# Side-chain substitutions in a minibinder against ribosomal protein uL13

The target is large ribosomal subunit protein uL13 from Candidatus Bathyarchaeota.

Target sequence: MKAPEGFTVVDASGMIAGRLASLVAKRLLRGEEIVVVNAEKAVLSGRRKSRVKEVKEFWEVVGRANPARGPKHPHSPRSFLRDMVWGMLPRDKPRGREAFRRLKVYEGVPETLSDVSFEKLPEASAEKLRHGYVSLGEVCEELGWRKKA

Starting binder sequence: DDDRADRIARRVEAELRAAGFRPGIPERMNLYDIIDLMESGEEVPPAELLSLAEGASAEEVRAVIARVIEEESQ

Backbone model:
């Protein structure tokens, strides 16, 4: 059974975040309404410490130079994925903005979707990474995000 | 290794920044994934490349990354 009428549910578990976001963006532009679940289980290439250090260094540089300029500091896996998809849409045009409105992202799986079949995107599988990877959840926890029950 | 990937990413970012492009945190994280995928021989969708640099073509971004990867392999 699919998500509520008109939605496709995509499972982010074990998916490379950027690759997942590009596949989702393409489908949103085609008119699909997409719900992404398990956002915290999407992954980034590299070791946890290195990726966390990179994000912290970026925040420190931007924040110190111009505190008012940093509205795009994602603190949660949900906002990370949303921002990645947003960056891949033609956001200066109505069709890109309308596509973005068709996206919903959840951390974990909402109860209303517990019986729904989730789509995996094999093209985004983390098995393609030759080096280690770290989940968005792990990175965001180091940045202050609190995993909800 | 992560040190190599970090060097590649910083060089790519520096070259894209010199061309006037401004990556954010999600875009920088995409760059690490893109480098890994390119070194693995996987295709990288143009939308991922375009997300790294407003105004550049996907081909221009790909060429920068490929060149830096090649140079760091020697």
């Amino acid at each position: 059974m699919k998500a509520p009428e008109g939605f496709t549910v995509v499972d982010a578990s074990g998916m490379i975040a950027g690759r997942l976001a590009s596949l989702v963006a393409k489908r949103l532009l085609r008119g699909e309404e997409i719900v992404v679940v398990n956002a915290e289980k999407a992954v980034l290439s590299g070791r946890r410490k290195s990726r966390v250090k990179e994000v912290k260094e970026f925040w420190e540089v931007v924040g110190r130079a111009n505190p008012a300029r940093g509205p795009k500091h994602p603190h949660s896996p949900r906002s990370f994925l949303r921002d990645m998809v947003w960056g891949m849409l033609p956001r200066d045009k109505p069709r890109g903005r309308e596509a973005f409105r068709r996206l919903k992202v959840y951390e974990g799986v909402p109860e209303t979707l517990s019986d729904v079949s989730f789509e995996k995107l094999p093209e985004a599988s983390a098995e393609k990474l030759r080096h280690g990877y770290v989940s968005l959840g792990e990175v965001c926890e180091e940045l202050g995000w609190r995993k909800k029950a | 290794d992560d040190d190599r990937a970090d060097r590649i990413a910083r060089r790519v970012e520096a070259e894209l920044r010199a061309a006037g492009f401004r990556p954010g945190i999600p875009e920088r994280m995409n760059l690490y994934d893109i480098i890994d995928l390119m070194e693995s021989g996987e295709e990288v969708p143009p939308a991922e490349l375009l997300s790294l640099a407003e105004g550049a073509s996907a081909e221009e971004v790909r060429a920068v990354i490929a060149r830096v990867i090649e140079e760091e392999s020697q």

All structures and outcomes here are computed predictions, and none has been tested by experiment.

## Round 1

Following the substitution of alanine 5 to phenylalanine, the target is predicted to be bound better than by the starting design. Ala5, in the binder's first helix, makes no lasting contact, whereas Phe5 reaches target Ser45 and His131. The larger ring probably covers surface that a methyl group leaves open. Binder Asp33 and Ser40 also gain hydrogen bonds to the target backbone, although Asp2 loses its hydrogen bonds. This variant becomes the current lead.

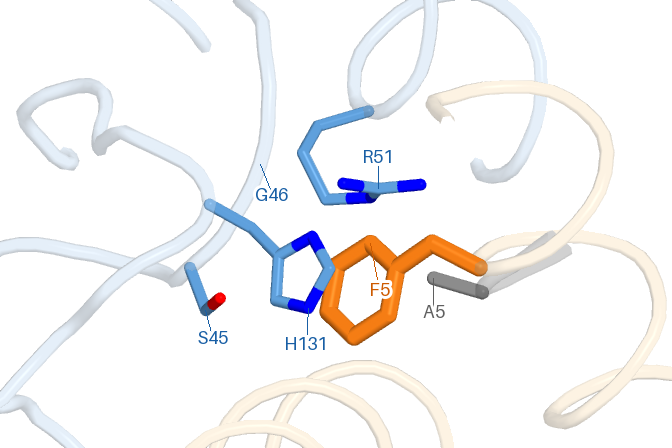
Alanine 5 to phenylalanine near target Ser45, Gly46, Arg51 and His131, with the old side chain gray, the new one orange and target residues blue. Each close-up shows one of several predicted models, with close polar atoms joined by dashes; a bond that most other predictions lack is treated as absent in the text.

## Round 2

Predicted binding with aspartate 33 to proline worsens sharply. From the binder's second helix, Asp33 rests against target Ile16 and hydrogen bonds to the backbone of Gly18 and Ser45. Pro33 still touches Ile16 and Ser45, but its side chain cannot form those bonds. Proline also lacks the amide hydrogen that a helix relies on, so distortion may add to the cost. Asp33 stays.

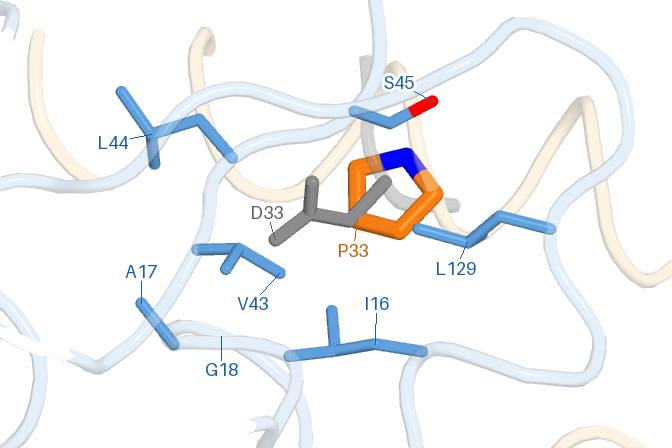
Aspartate 33 to proline, with target Ile16, Gly18, Leu44 and Ser45.

## Round 3

The variant with aspartate 2 to asparagine is predicted to bind about as tightly as the current lead. Asp2, near the start of the first helix, lies against target Arg47 and forms a salt bridge with it. The similarly sized but neutral Asn2 keeps the contact without the bridge, suggesting that this charge pair contributes little. The lead is unchanged.

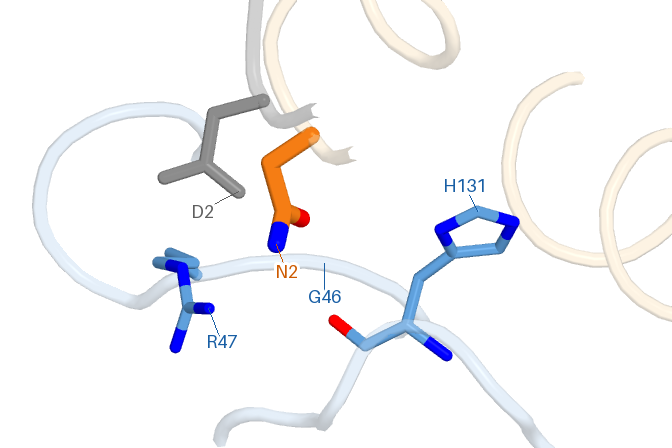
Aspartate 2 to asparagine, with target Gly46, Arg47 and His131.

## Round 4

Following leucine 37 to tyrosine, the target is expected to be bound far worse than by the current lead. Leu37, in the second helix, fits against target Ile16, Lys128 and Leu129. The tyrosine variant cannot be placed reliably on the target, so its contacts are unknown. A long, rigid ring with a polar tip may be too much for a site that suits leucine. Leu37 is retained.

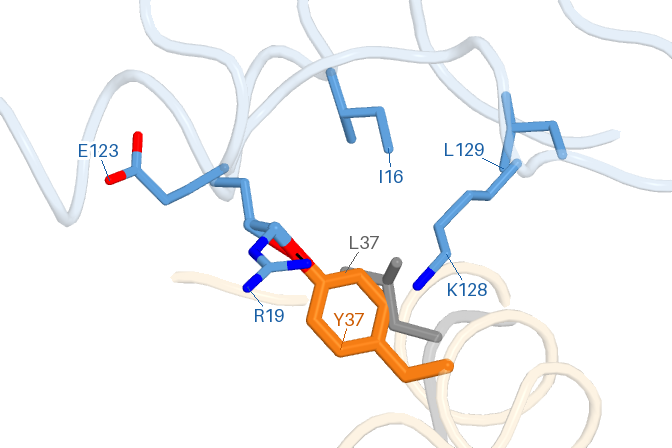
Leucine 37 to tyrosine, with target Ile16, Arg19, Lys128 and Leu129.

## Round 5

Modelled binding with aspartate 36 to glutamate worsens greatly. Asp36, also in the second helix, hydrogen bonds to target Ser45 and the backbone of Arg130 and His131, while lying against Leu129. Glu36 keeps only the Leu129 contact. Because the charge is the same, the likely problem is reach: an extra methylene carries the carboxylate out of position for its partners. The substitution is dropped.

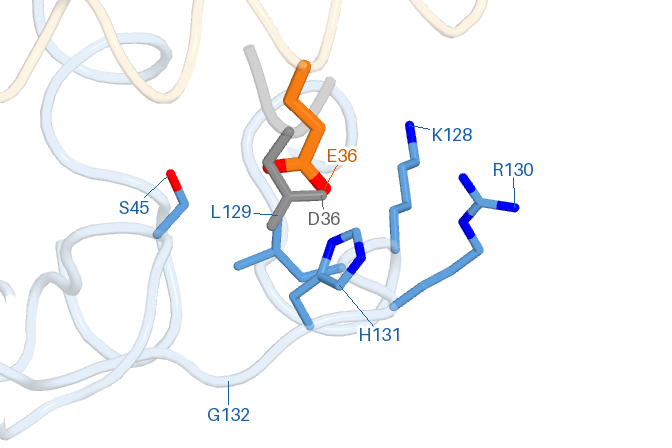
Aspartate 36 to glutamate, with target Ser45, Leu129, Arg130 and His131.

## Round 6

The variant with glutamate 48 to asparagine is predicted to bind more loosely than the current lead. Glu48, in the third helix, contacts target Arg19 and Ser22 and forms a salt bridge with the arginine. Asn48 instead hydrogen bonds to Ser22 and the Gly18 backbone. These neutral interactions apparently do not make up for the lost charge pairing and contact with Arg19. Glu48 stays.

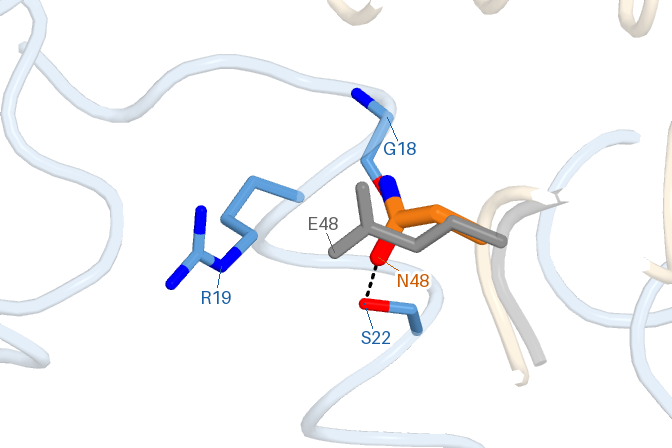
Glutamate 48 to asparagine, with target Gly18, Arg19 and Ser22.

## Round 7

Following tyrosine 32 to glutamate together with glutamate 54 to tyrosine, the target is predicted to be bound much worse than by the current lead. Binder Tyr32, in the second helix, lies against target Arg51 and Glu54 and hydrogen bonds to the latter. The binder's own Glu54, in a loop, forms a salt bridge with target Arg91. The variant has no dependable binding pose. It gives up both an aromatic contact and a charge pair, and their effects cannot be separated. Neither substitution is kept.

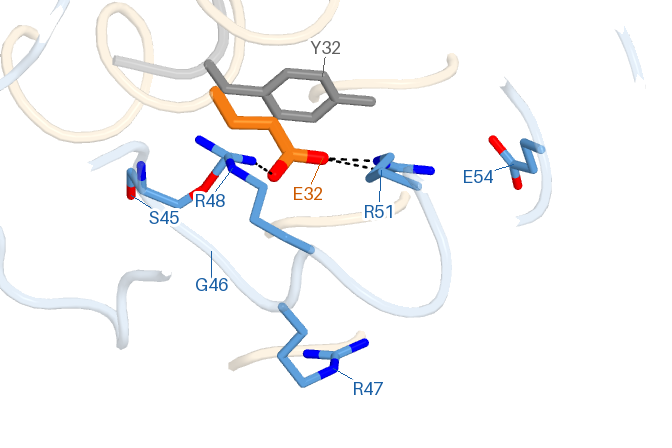
Tyrosine 32 to glutamate, with target Ser45, Arg47, Arg51 and Glu54.

## Round 8

Computed binding with isoleucine 25 to histidine and tyrosine 32 to isoleucine worsens substantially. Ile25, early in the second helix, meets a hydrophobic patch of target Val55, Phe58 and Phe80, of which the more polar His25 touches only Phe58. Ile32 still contacts target Arg51 and Glu54 but cannot hydrogen bond. The pose shifts, and binder Asp33 replaces Asp6 as the salt bridge partner of Arg51. Either substitution could be responsible, and both are discarded.

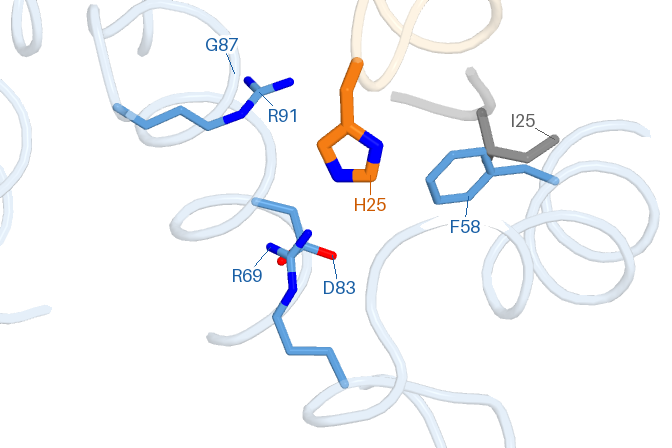
Isoleucine 25 to histidine, with the old binder laid onto the new pose, near target Phe58, Arg69, Asp83 and Arg91.

## Round 9

The variant with aspartate 36 to valine is expected to bind far more loosely than the current lead. Val36 only grazes target Ser45, Leu129 and His131, and its nonpolar side chain replaces none of the aspartate's hydrogen bonds. Together with the glutamate result, this suggests that the site needs both a hydrogen bond acceptor and a short reach. Asp36 remains.

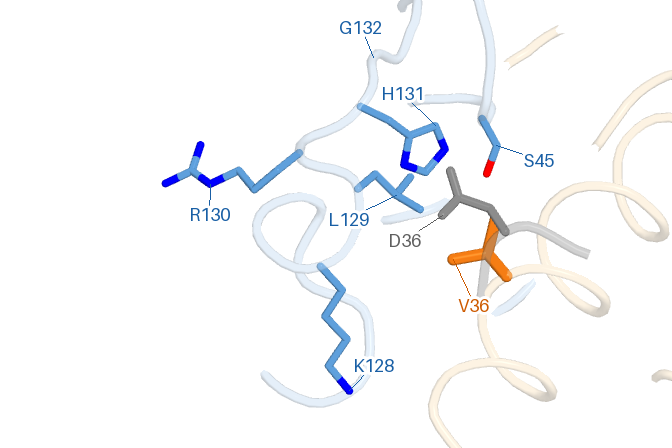
Aspartate 36 to valine, with target Ser45, Leu129, Arg130 and His131.

## Round 10

Following methionine 29 to leucine, the target is predicted to be bound better than by the current lead. Met29, in the second helix, contacts target Leu44, Glu54 and Val55. Leu29 keeps Leu44 and Val55 and exchanges Glu54 for Arg51 and Phe80, while binder Glu48 regains contact with target Met88. The branched, less flexible leucine probably fits this largely hydrophobic site more closely. The variant becomes the current lead.

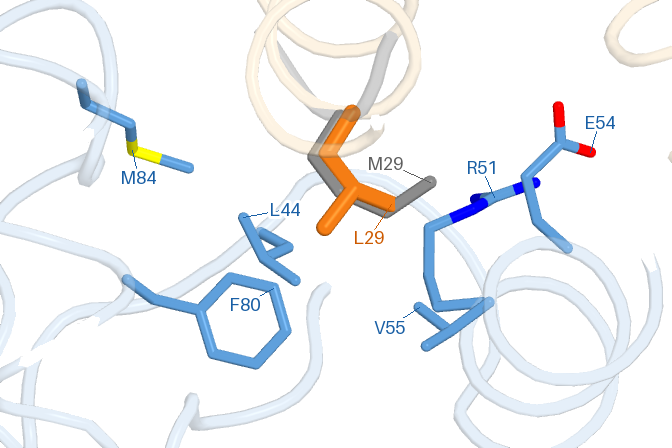
Methionine 29 to leucine, with target Leu44, Arg51, Glu54, Val55 and Phe80.

## Round 11

Predicted binding with arginine 28 to tryptophan and serine 40 to tryptophan worsens. Both positions are in the second helix. Arg28 lies against target Phe58, whereas Trp28 makes only glancing contact with target Phe58 and Glu54. Trp40 reaches target Arg130 but gives up the serine's hydrogen bond to the Lys128 backbone. Binder Asp6 also loses its salt bridge with target Arg51. The added bulk seems not to repay these losses, although neither substitution is tested alone. The lead stands.

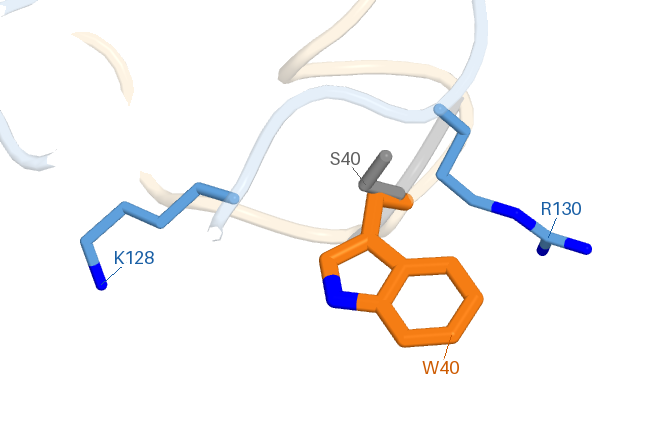
Serine 40 to tryptophan, with target Lys128 and Arg130.

## Round 12

The variant with isoleucine 25 to arginine is modelled as binding far more loosely than the current lead. Ile25 contacts target Glu54, Val55, Phe58 and Phe80. Arg25 leaves all of them and brings its positive charge close to target Arg91. Lost hydrophobic contact and charge repulsion plausibly both contribute. Ile25 is retained.

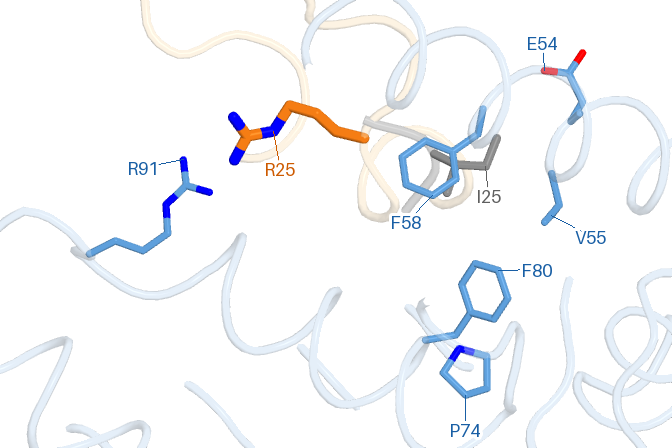
Isoleucine 25 to arginine, with target Glu54, Val55, Phe58, Phe80 and Arg91.

## Round 13

Following aspartate 6 to glycine and tyrosine 32 to phenylalanine, the target is expected to be bound far worse than by the current lead. Gly6 loses the salt bridge to target Arg51 and may also destabilize the binder's first helix. Phe32 preserves the ring's contacts with target Arg51 and Glu54 but lacks the hydroxyl that bonds to Glu54. Polar interactions with the same target helix thus disappear at both positions, and the share of each is unknown. Neither substitution is carried forward.

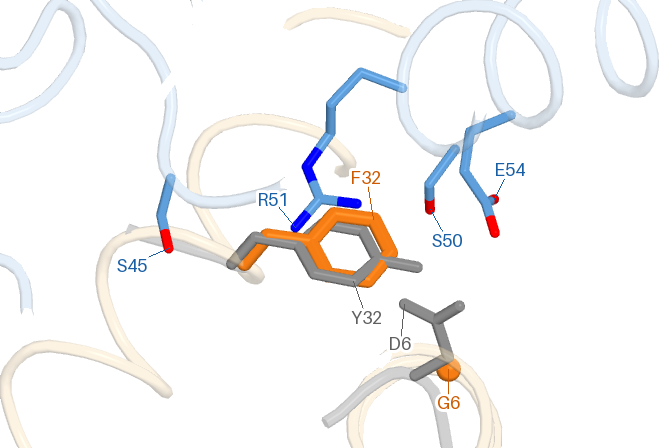
Tyrosine 32 to phenylalanine and aspartate 6 to glycine, with target Ser45, Ser50, Arg51 and Glu54.

## Round 14

Computed binding with aspartate 2 to arginine worsens. Arg2 loses the salt bridge with target Arg47 and hardly contacts that residue. Since neutral asparagine is tolerated here, the missing bridge alone is an unlikely cause. A long, positive side chain facing another arginine, with poorer contact, better fits both results. Asp2 stays.

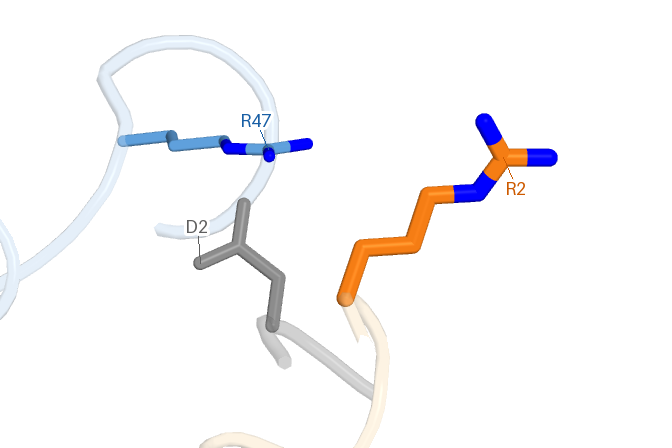
Aspartate 2 to arginine, with target Arg47.

## Round 15

The variant with proline 45 to aspartate is predicted to bind much more loosely than the current lead. Pro45, in the loop before the third helix, only brushes target Arg19 and Ser22, and Asp45 makes no lasting contact. These direct contacts do not explain so large an effect. Proline may instead hold the loop in shape, since the pose shifts and binder Asp33 and Asp36 lose hydrogen bonds to target Gly18 and Ser45, respectively. Pro45 is kept.

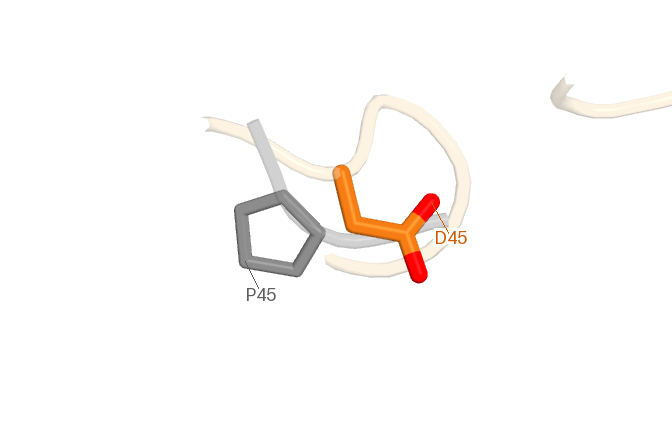
Proline 45 to aspartate, with the old binder laid onto the new pose and no target residue close enough to be drawn.

## Round 16

Following aspartate 6 to glutamate and proline 26 to asparagine, the target is predicted to be bound better than by the current lead. Glu6 preserves the salt bridge with target Arg51, though it approaches the like charge of target Glu54. Asn26, early in the second helix, keeps the proline's contact with target Met84 but not with Asp83. Binder Asp33 and Glu48 also lose hydrogen bonds, so the contacts do not account for the gain. Glutamate's greater preference for helices could help, but neither substitution can be credited alone. Both enter the current lead.

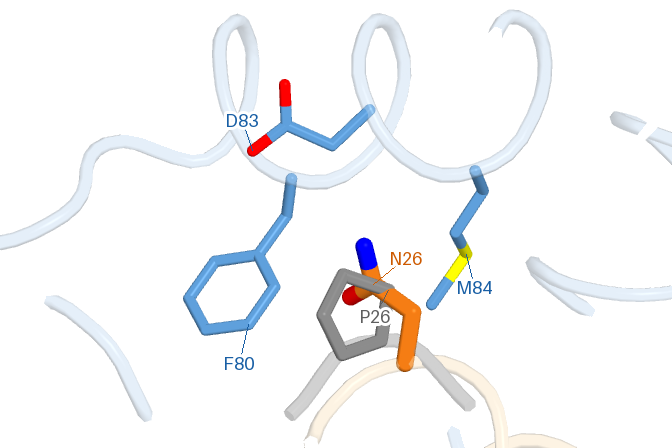
Proline 26 to asparagine, with target Phe80, Asp83 and Met84.

## Round 17

Modelled binding with isoleucine 25 to arginine, now on the updated lead, worsens. Ile25 here contacts target Glu54, Val55 and Phe58. In a shifted pose, Arg25 instead forms a salt bridge with target Asp83 and lies against Trp86, Gly87 and Arg91, close to the positive charges of Arg69 and Arg91. Binder Leu29 also loses target Leu44. The new contacts may explain why the penalty is smaller than in round 12, but arginine again abandons the hydrophobic patch. Ile25 stays.

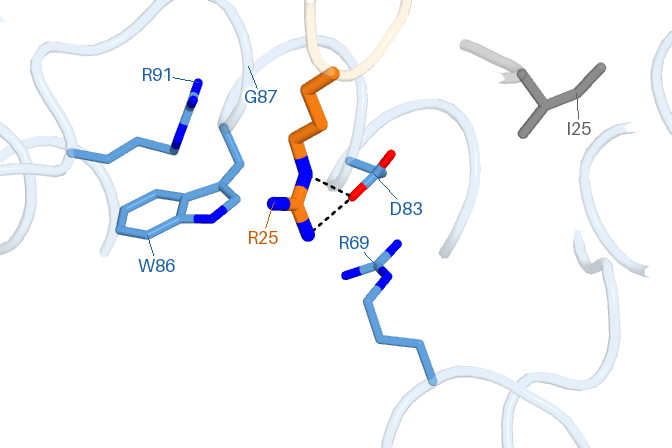
Isoleucine 25 to arginine, with the old binder laid onto the new pose, near target Arg69, Asp83, Trp86, Gly87 and Arg91.

## Final design

The best design is the lead from round 16, which carries alanine 5 to phenylalanine, aspartate 6 to glutamate, proline 26 to asparagine and methionine 29 to leucine. It is predicted to bind far better than the starting design, and its interface is modelled with confidence.

Final binder sequence: DDDRFERIARRVEAELRAAGFRPGINERLNLYDIIDLMESGEEVPPAELLSLAEGASAEEVRAVIARVIEEESQ

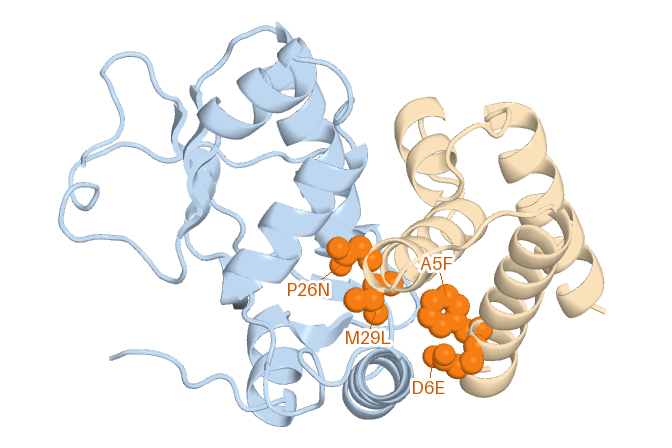
The whole final complex, with the target pale blue, the binder pale orange and the side chains that differ from the start as orange spheres.

## What the predictions favor

The binder's second helix carries most of the interface. The predictions favor aliphatic side chains there, with Ile25 and Leu29 on the target surface formed by Leu44, Val55, Phe58 and Phe80, and Leu37 against target Ile16 and Leu129. Between them, they favor short carboxylates: binder Asp33 bonds to the backbone of target Ser45, and Asp36 to Ser45 and the Arg130–His131 backbone. Binder Tyr32, with its hydroxyl on target Glu54, also appears worth keeping, although it is only ever changed alongside another residue.

Outside this helix, the predictions favor an aromatic ring at binder position 5, against target Ser45 and His131, and proline at position 45. Acidic side chains suit the target's arginines, with binder Glu48 facing Arg19 and, on less direct evidence, Glu6 facing Arg51 and Glu54 facing Arg91. Binder position 2 accepts either aspartate or asparagine.

The changes to avoid in the binder are arginine at 2 or 25, proline at 33, a longer or nonpolar side chain at 36, tyrosine at 37, aspartate at 45 and asparagine at 48.